Target, a cysteine-rich CPCC protein from Bacillales (possibly one domain of it): MQNLCLVCGYGQLYEPPVDERGISSDEICPCCGFHYGLDDDDIRDGMNVYEKWREDWISGGCLWFSEGRKPPEDWNPVRQLQGASGSLSENKK

Starting binder, a nanobody numbered sequentially along the chain shown: QVQLVETGGGLVQPGGSLRLSCTASGFTFSSRDMTWYRQAPGKQRELVAVINSSGKYANYTDSVRGRFTISRDNTKNMVYLQMNSLKPEDTAVYYCNVLFGDSWGQGTQVTVSS

This is the structural model for those sequences.
Amino acid sequence: MQNLCLVCGYGQLYEPPVDERGISSDEICPCCGFHYGLDDDDIRDGMNVYEKWREDWISGGCLWFSEGRKPPEDWNPVRQLQGASGSLSENKK
Amino acid sequence: QVQLVETGGGLVQPGGSLRLSCTASGFTFSSRDMTWYRQAPGKQRELVAVINSSGKYANYTDSVRGRFTISRDNTKNMVYLQMNSLKPEDTAVYYCNVLFGDSWGQGTQVTVSS
């Protein structure tokens, strides 16, 4: 199973972003910069933090966040979003 | 209730241009990122372009980059797709939507053929 970022659809996180017990991995997504365990800690009613970060990431130009982890070869953020759209919708529960 | 109405499709020769329009209602248009998808016969629907809520930032799949331009007019609740240098492989039904939306219009047919 790919370790898929719930914000931008990047599929090669080192760990699952949230485990079966609901515990966040503490990983920072190299693509969108979402920090699991920190940026999801300010959930008001818990329902749209990933969606809000995604909107901000898109409005900032879908930029690759990390200096240390490089984008995959031929990376395209639109293709990435489409490839993950079903999983992203389910994870909004 | 989300409603999306696509217009502007047609038959065009390779190298030609078309401008698609989308009228959106039933949601707060100016707060949502908008998209264009296309679906060719026998293929899955493909996301080709995204534009953020303000209209300042757009991005595209590689196959249309440099040829297609997504835009929006938040005062009219409209999204557009300017398609230049059209190729036979662009033949599809085109749909607009909110990003990850599951309410679809009827789409508009684009056919690129000599």

The structures and the verdicts on binding below were all computed; none was measured.

## Round 1: D33Y

It was D33Y, in CDR1, whose predicted consequences for binding were assessed first: binding worsened greatly. In the starting design, the first reference, D33 sat at the edge of the interface, only just reaching E55 and I58 of the target. With Y33 the model found no pose it could trust, so no new contacts can be read. The much larger aromatic side chain may simply not have fitted there. The starting design remained the reference.

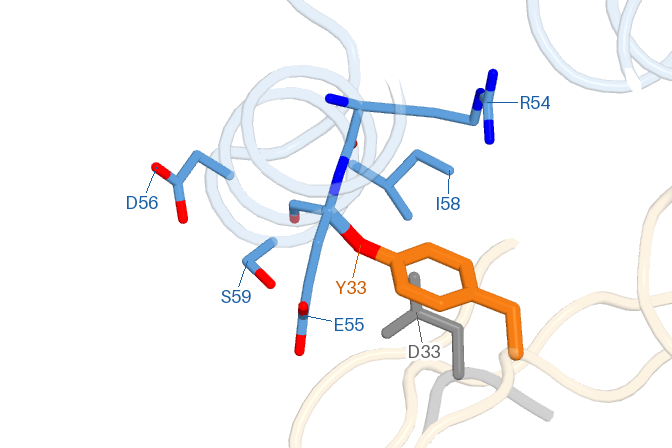
Close-up of D33Y, with the old side chain in gray, the new one in orange and target residues R54, E55, D56, I58 and S59 in blue. Each close-up shows one of several predicted models, with close polar atoms joined by dashes; only those that persist from model to model count as bonds in the text.

## Round 2: Y57P

The Y57P variant, altered in CDR2, was predicted to bind far less strongly than the reference. Y57 had lain against S59 of the target. The model gave no trustworthy placement for P57, so the fate of that contact is unknown. Proline restricts the backbone as well as removing the tyrosine ring, and that stiffness is a possible cause. Y57 stayed.

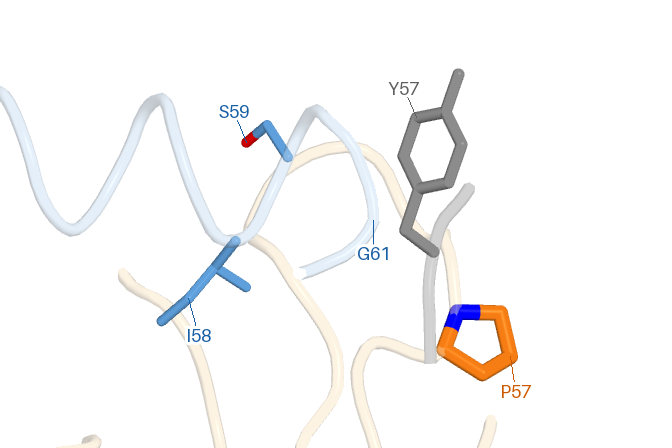
Close-up of Y57P, laid onto the earlier design's pose, with target residues I58, S59 and G61.

## Round 3: Y57V and F100L

Once Y57V in CDR2 and F100L in CDR3 were made together, the interaction with the target was predicted to be strengthened. V57 kept the contact with S59 that Y57 had made. F100 had touched R54, L81, S85 and L88 of the target; L100 kept only S85 and L88. The salt bridge from the binder's D62 to the target's R79 also disappeared.

On contacts alone this looks like a loss, so they do not explain the gain. Both new side chains are smaller and still nonpolar, which may have let the surfaces fit better, but the pair was not separated. V57 and L100 were carried forward into the new reference.

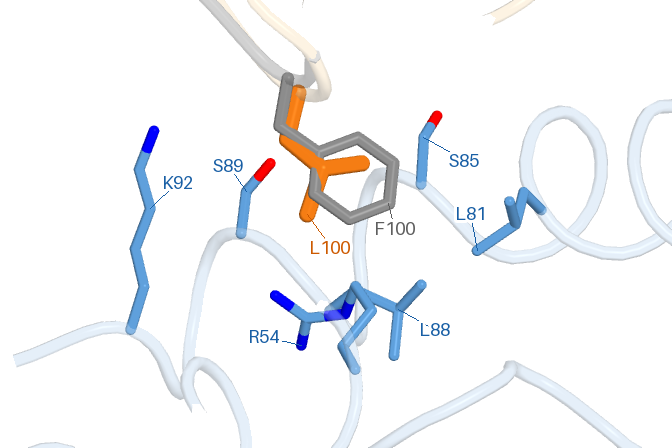
Close-up of F100L, with target residues R54, L81, S85, L88, S89 and K92.

## Round 4: N52L and L100I

With N52L in CDR2 and L100I in CDR3, binding was expected to decrease sharply relative to the reference. N52 had hydrogen-bonded to the target's S59 and rested against it, while L100 had covered S85 and L88. No reliable pose emerged for the variant. Leucine cannot make the side-chain hydrogen bond that N52 made, which may have contributed, but the share of each substitution is unknown. N52 and L100 were retained.

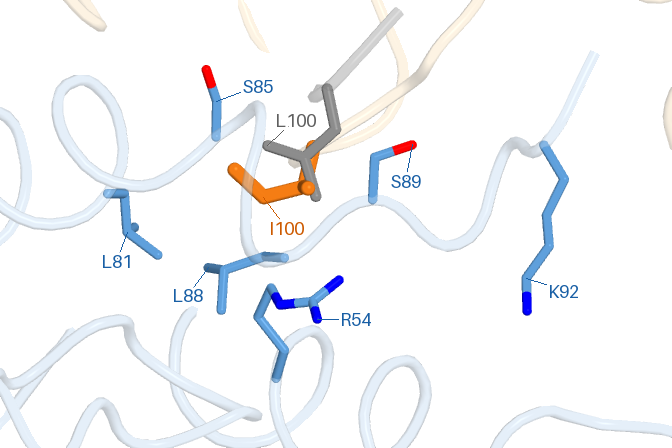
Close-up of L100I, with target residues R54, L81, S85, L88, S89 and K92.

## Round 5: N59Y, L99G and L100S

Adding N59Y in CDR2 with L99G and L100S in CDR3 was predicted to make binding much weaker. In the reference, N59 hydrogen-bonded to the backbone of the target's G61 and lay on V78. L99 came only marginally near R54 and I58, and L100 sat on S85 and L88. The variant's pose was too uncertain to show what replaced these contacts. Two leucines had given way to a glycine and a small polar serine, so lost nonpolar surface is a reasonable suspicion, though N59Y could equally be involved. None of the three was kept.

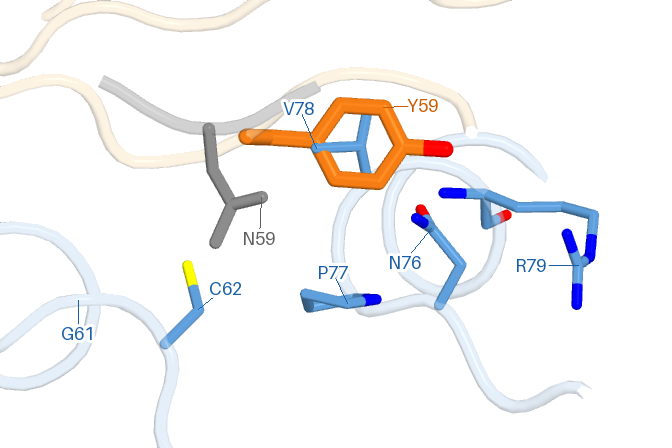
Close-up of N59Y, laid onto the earlier design's pose, with target residues G61, C62, N76, P77, V78 and R79.

## Round 6: D33P

It was D33P, in CDR1, whose consequences were computed here, and binding was predicted to improve. D33 had made only marginal contact with E55 and I58; P33 settled against I58. Nearby, S53 of the binder gained hydrogen bonds to the target's E55 through both its backbone and its side chain. A compact, nonpolar residue probably suits I58 better than a charged aspartate does. This substitution stood alone, so the predicted gain belongs to it. P33 joined V57 and L100 in the reference.

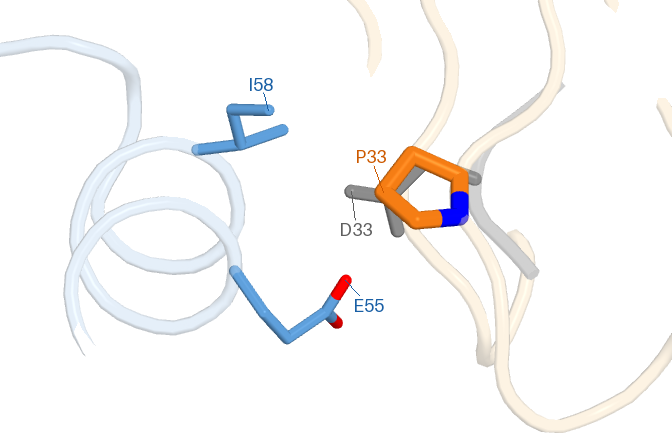
Close-up of D33P, with target residues E55 and I58.

## Round 7: R32Y, N52Y and N59W

The variant carrying R32Y in CDR1 and N52Y and N59W in CDR2 was predicted to bind far less strongly than the reference. R32 had formed a salt bridge with the target's E51, N52 had bonded to and rested on S59, and N59 had joined the G61 backbone and covered V78. The model could not place the altered binder with confidence. Tyrosine has no positive charge to offer E51, which may be part of the problem, but three changes came at once. The reference was unchanged.

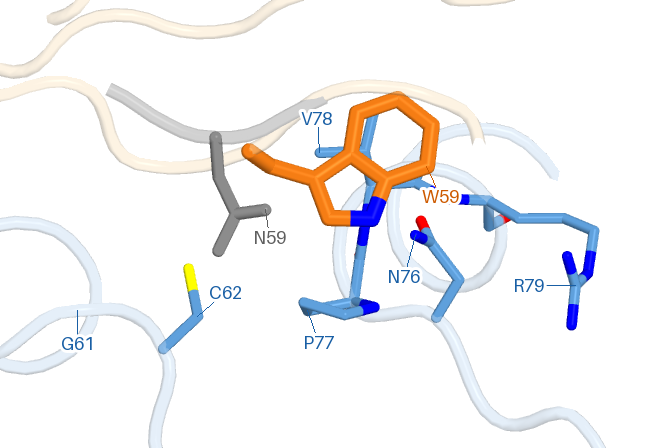
Close-up of N59W, laid onto the earlier design's pose, with target residues G61, C62, N76, P77, V78 and R79.

## Round 8: S53N

Once S53N was made in CDR2, the interaction was predicted to be preserved at about the level of the reference. S53 had held E55 with both backbone and side-chain hydrogen bonds. N53 lost both and came only slightly near S59. Meanwhile P33 moved its contact from I58 to E55, and the binder's V50 took up I58. These shifts may have offset the lost bonds. With no clear gain, S53 stayed.

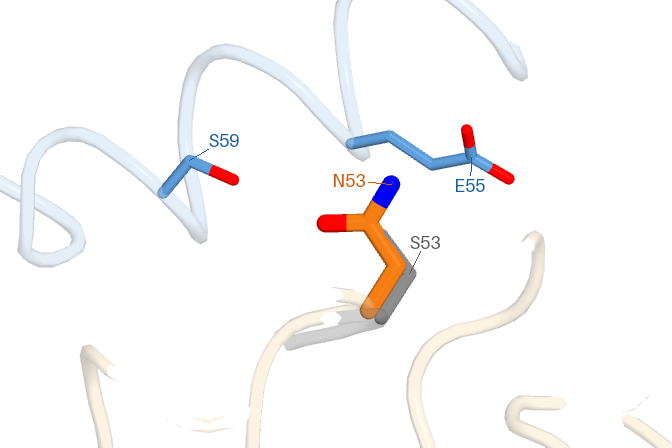
Close-up of S53N, with target residues E55 and S59.

## Round 9: P33K

For the P33K variant, changed in CDR1, binding was expected to decrease greatly relative to the reference. P33 had rested on the target's I58. K33 brought a positive charge that might have been thought to suit nearby E55, yet no dependable pose resulted. A long, charged chain is probably a poor substitute for a compact nonpolar one beside I58. P33 remained.

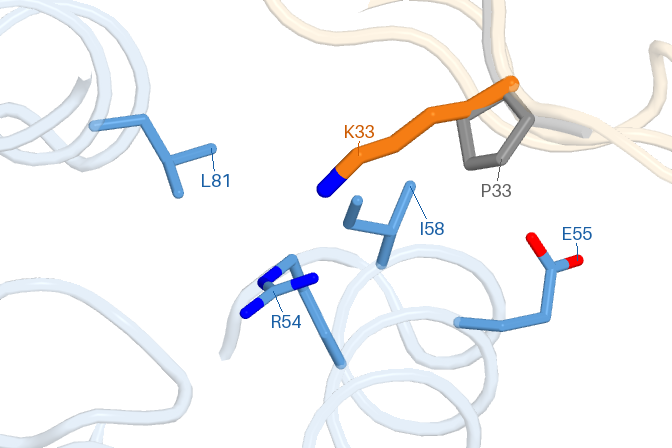
Close-up of P33K, laid onto the earlier design's pose, with target residues R54, E55, I58 and L81.

## Round 10: N52Y and S53G

Adding N52Y and S53G, neighbors in CDR2, was predicted to make binding much weaker. N52 had served S59 through a hydrogen bond and close contact, and S53 had bonded to E55 through backbone and side chain. The new arrangement could not be modelled with confidence. Glycine has no side chain with which to bond to E55, but tyrosine's bulk at position 52 may matter as much or more. Both original residues were retained.

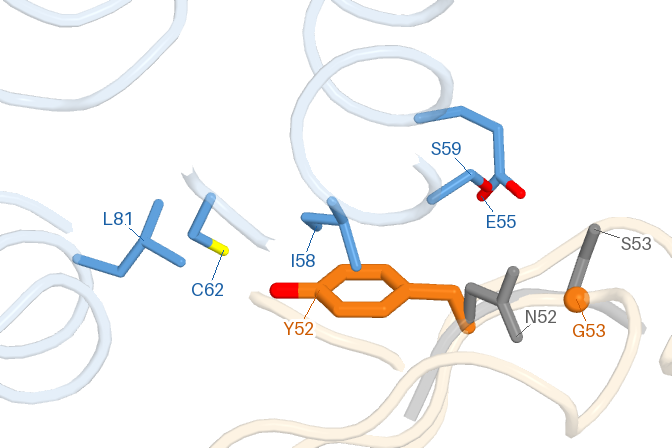
Close-up of N52Y and S53G, laid onto the earlier design's pose, with target residues E55, I58, S59, C62 and L81.

## Round 11: N52R, S53V and N59F

It was the CDR2 trio N52R, S53V and N59F that was evaluated here, and predicted binding worsened greatly. The reference had N52 on S59, S53 bonded to E55, and N59 bonded to the G61 backbone while covering V78. None of these contacts could be traced in the variant, whose pose was unreliable. Valine and phenylalanine cannot supply the side-chain hydrogen bonds of S53 and N59, a plausible but unseparated cause. All three substitutions were dropped.

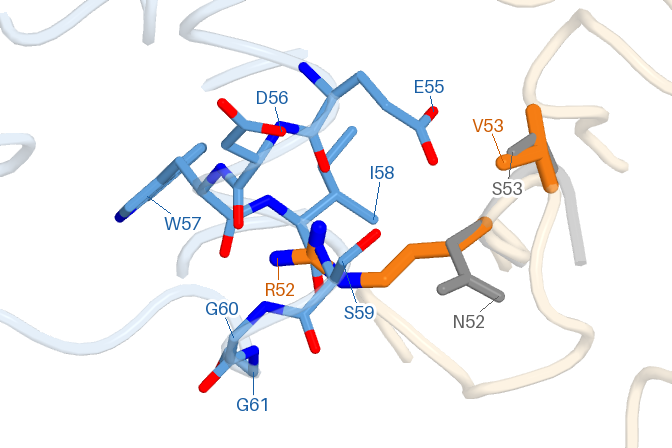
Close-up of N52R and S53V, laid onto the earlier design's pose, with target residues E55, D56, W57, I58, S59, G60 and G61.

## Round 12: S53T

The S53T variant, again in CDR2, was predicted to bind about as strongly as the reference. T53 kept both hydrogen bonds to the target's E55 and added contact with the same residue. The salt bridge between the binder's D62 and the target's R79 also returned. Threonine shares serine's hydroxyl group, which probably explains why so little changed. S53 was kept in the reference.

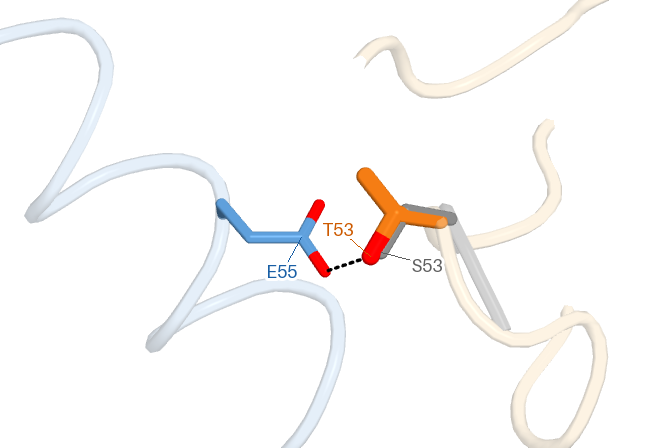
Close-up of S53T, with target residue E55.

## Round 13: L100H

Once L100H was made in CDR3, the interaction with the target was predicted to be plainly undermined. L100 had covered R54, S85 and L88. H100 still touched R54 and gained hydrogen bonds to S85 and the backbone of L81, but it gave up L88. The likely reason is that polar histidine replaced a nonpolar contact that the new bonds did not repay. L100 stayed.

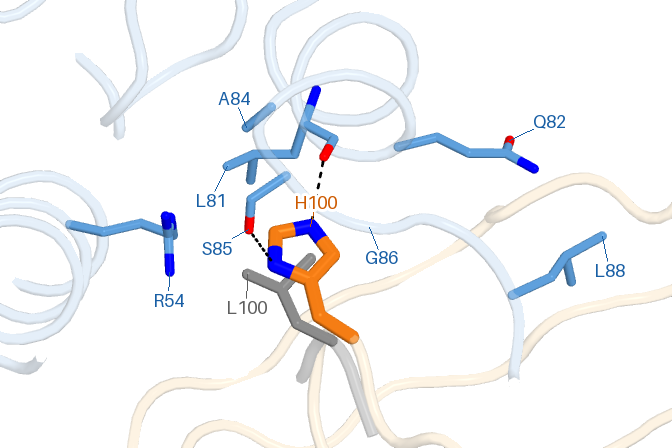
Close-up of L100H, with target residues R54, L81, Q82, A84, S85, G86 and L88.

## Round 14: V57S and L100V

With V57S in CDR2 and L100V in CDR3, binding was expected to fall far below that of the reference. V57 had rested on S59, whereas S57 only skirted G61. L100 had covered R54, S85 and L88, whereas V100 touched K92 instead. The side-chain bond from N52 to S59 and both bonds from S53 to E55 were lost.

New contacts appeared: R32 with E55 and D62 with R79, both salt bridges, and N59 against P77. They evidently did not compensate in the prediction. Valine's shorter side chain may have covered less at position 100, but V57S prevents a clean attribution. V57 and L100 were retained.

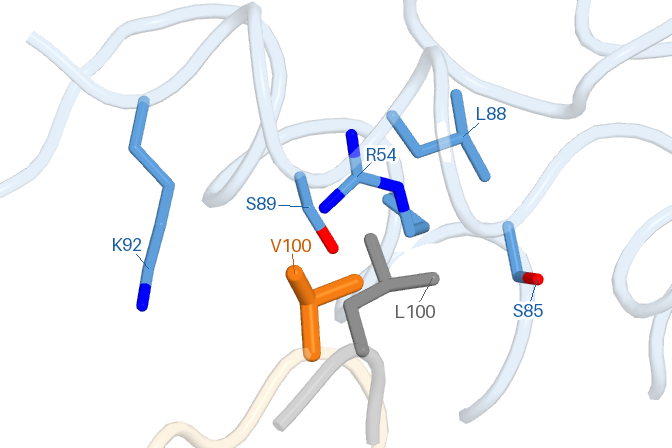
Close-up of L100V, with target residues R54, S85, L88, S89 and K92.

## Round 15: R32K, K56S and D102E

Adding R32K in CDR1, K56S in CDR2 and D102E in CDR3 was predicted to make binding tighter. K32 preserved the salt bridge with the target's E51. Position 56 had no steady target contact before or after. D102 had none either, but E102 hydrogen-bonded to S89. Glutamate's longer side chain may have helped it reach the target, although the three were never tested apart. K32, S56 and E102 were carried forward, alongside P33, V57 and L100.

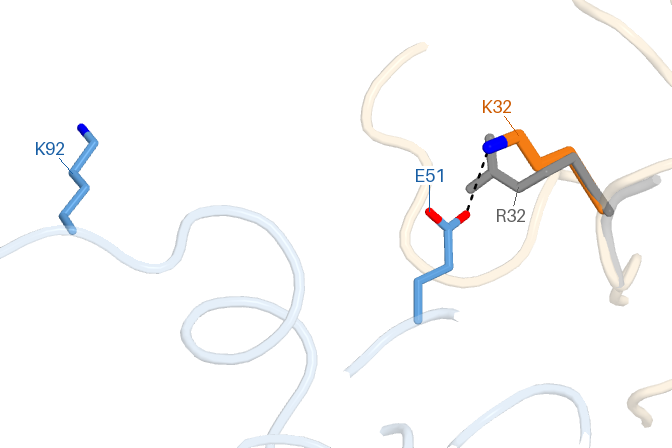
Close-up of R32K, with target residues E51 and K92.

## Round 16: S53D, N59Q and E102G

It was the combination of S53D and N59Q in CDR2 with E102G in CDR3 that was examined, and predicted binding worsened greatly. D53 lost both bonds to E55 and only approached S59. Q59 kept the bond to the G61 backbone but exchanged V78 for G61, C62 and P77. G102 lost the bond to S89, while P33 gained contact with E55. Placing negative D53 near negative E55 probably did not help, but the blame cannot be divided. The reference stood.

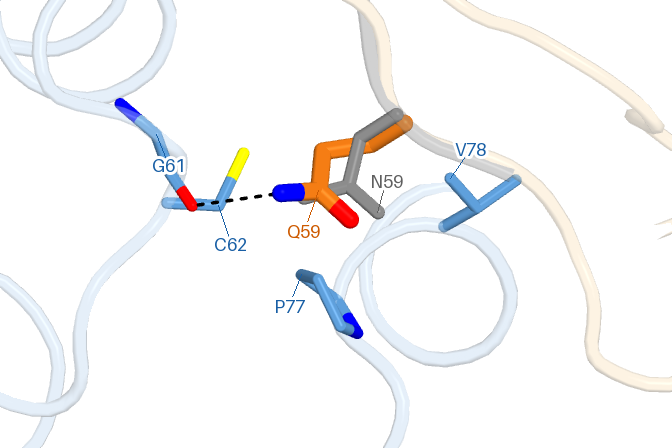
Close-up of N59Q, with target residues G61, C62, P77 and V78.

## Round 17: K32I, N52W and E102R

The variant with K32I in CDR1, N52W in CDR2 and E102R in CDR3 was predicted to bind far less strongly than the reference. K32 had paired with E51, N52 had bonded to and rested on S59, and E102 had bonded to S89. No credible pose was found to show their replacements. Isoleucine cannot form a salt bridge with E51, one possible contributor among three. All the original residues were kept.

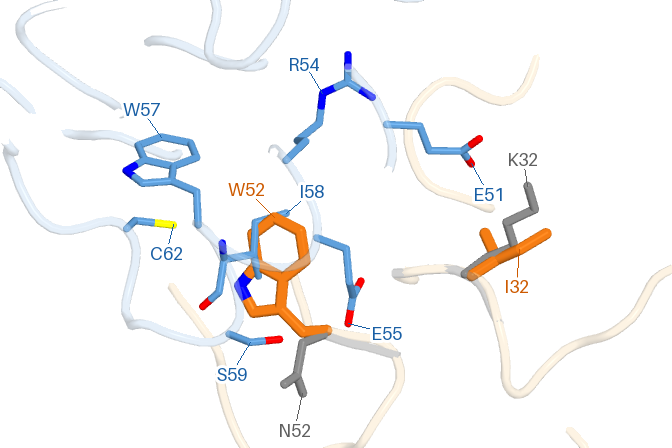
Close-up of N52W and K32I, laid onto the earlier design's pose, with target residues E51, R54, E55, W57, I58, S59 and C62.

## Round 18: P33F and N59L

Once P33F in CDR1 and N59L in CDR2 were made, the interaction was predicted to be severely undermined. F33 touched both E55 and I58, more than P33 had. L59, however, lost the bond to the G61 backbone and the contact with V78, touching C62 instead. Elsewhere, K32 lost its salt bridge with E51, N52 its contact with S59, and S53 its backbone bond to E55. D62 gained contact with N76 and a salt bridge with R79. Leucine's inability to hydrogen-bond through its side chain may have mattered, but so may the bulk of F33. Neither was kept.

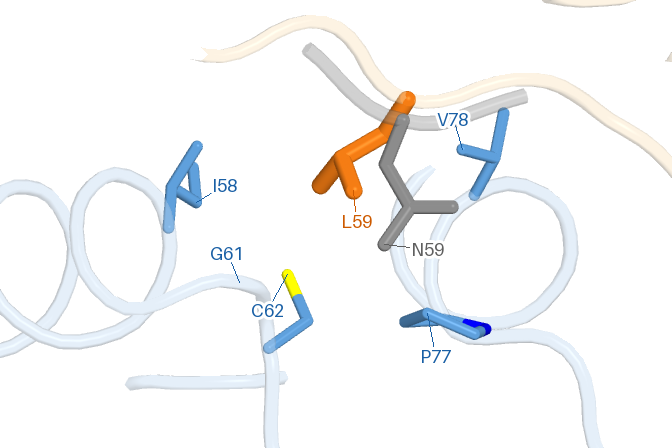
Close-up of N59L, with target residues I58, G61, C62, P77 and V78.

## The final design

The best design was the one from round 15, carrying R32K, D33P, K56S, Y57V, F100L and D102E. It was predicted to bind far better than the start, with moderate confidence in its modelled interface.

Final binder: QVQLVETGGGLVQPGGSLRLSCTASGFTFSSKPMTWYRQAPGKQRELVAVINSSGSVANYTDSVRGRFTISRDNTKNMVYLQMNSLKPEDTAVYYCNVLLGESWGQGTQVTVSS

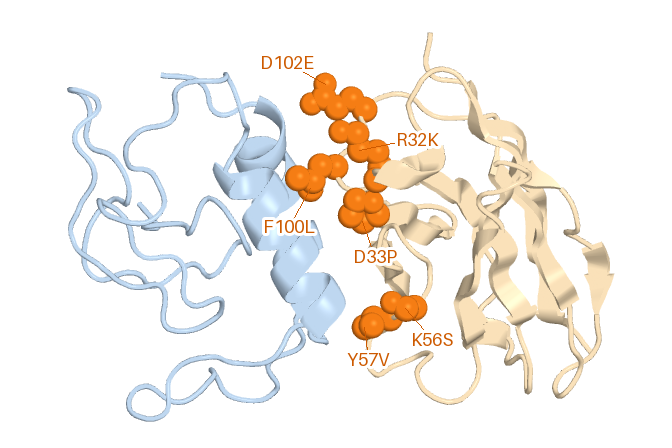
The whole final complex, with the target in pale blue, the binder in pale orange and the side chains that differ from the start as orange spheres.

## What this target wants from a binder

The predictions favor a positive charge at position 32 to pair with E51; both arginine and lysine did so. Beside it, position 33 favors compact, nonpolar proline against I58. Tyrosine and lysine each failed there alone, and phenylalanine failed in company.

In CDR2, N52 and N59 are best left as asparagines, serving S59 and the G61 backbone with V78. Every replacement tried at either fell far behind, though always alongside other changes. Position 53 is more forgiving: serine, threonine and asparagine were predicted to be about equal, while glycine, valine and aspartate appeared only in failed combinations. At position 57, valine is favored against S59 and proline is to be avoided.

In CDR3, position 100 wants leucine over S85 and L88. Histidine alone was worse, and isoleucine, serine and valine appeared only in failed combinations. Glutamate at 102 is promising for its bond to S89, but its own contribution was never isolated.

The broader lesson is to match small nonpolar side chains to I58 and L88, keep the polar contacts around S59 and G61, and be wary of bulk at positions 33, 52 and 59. A new contact is not enough if it costs the established ones.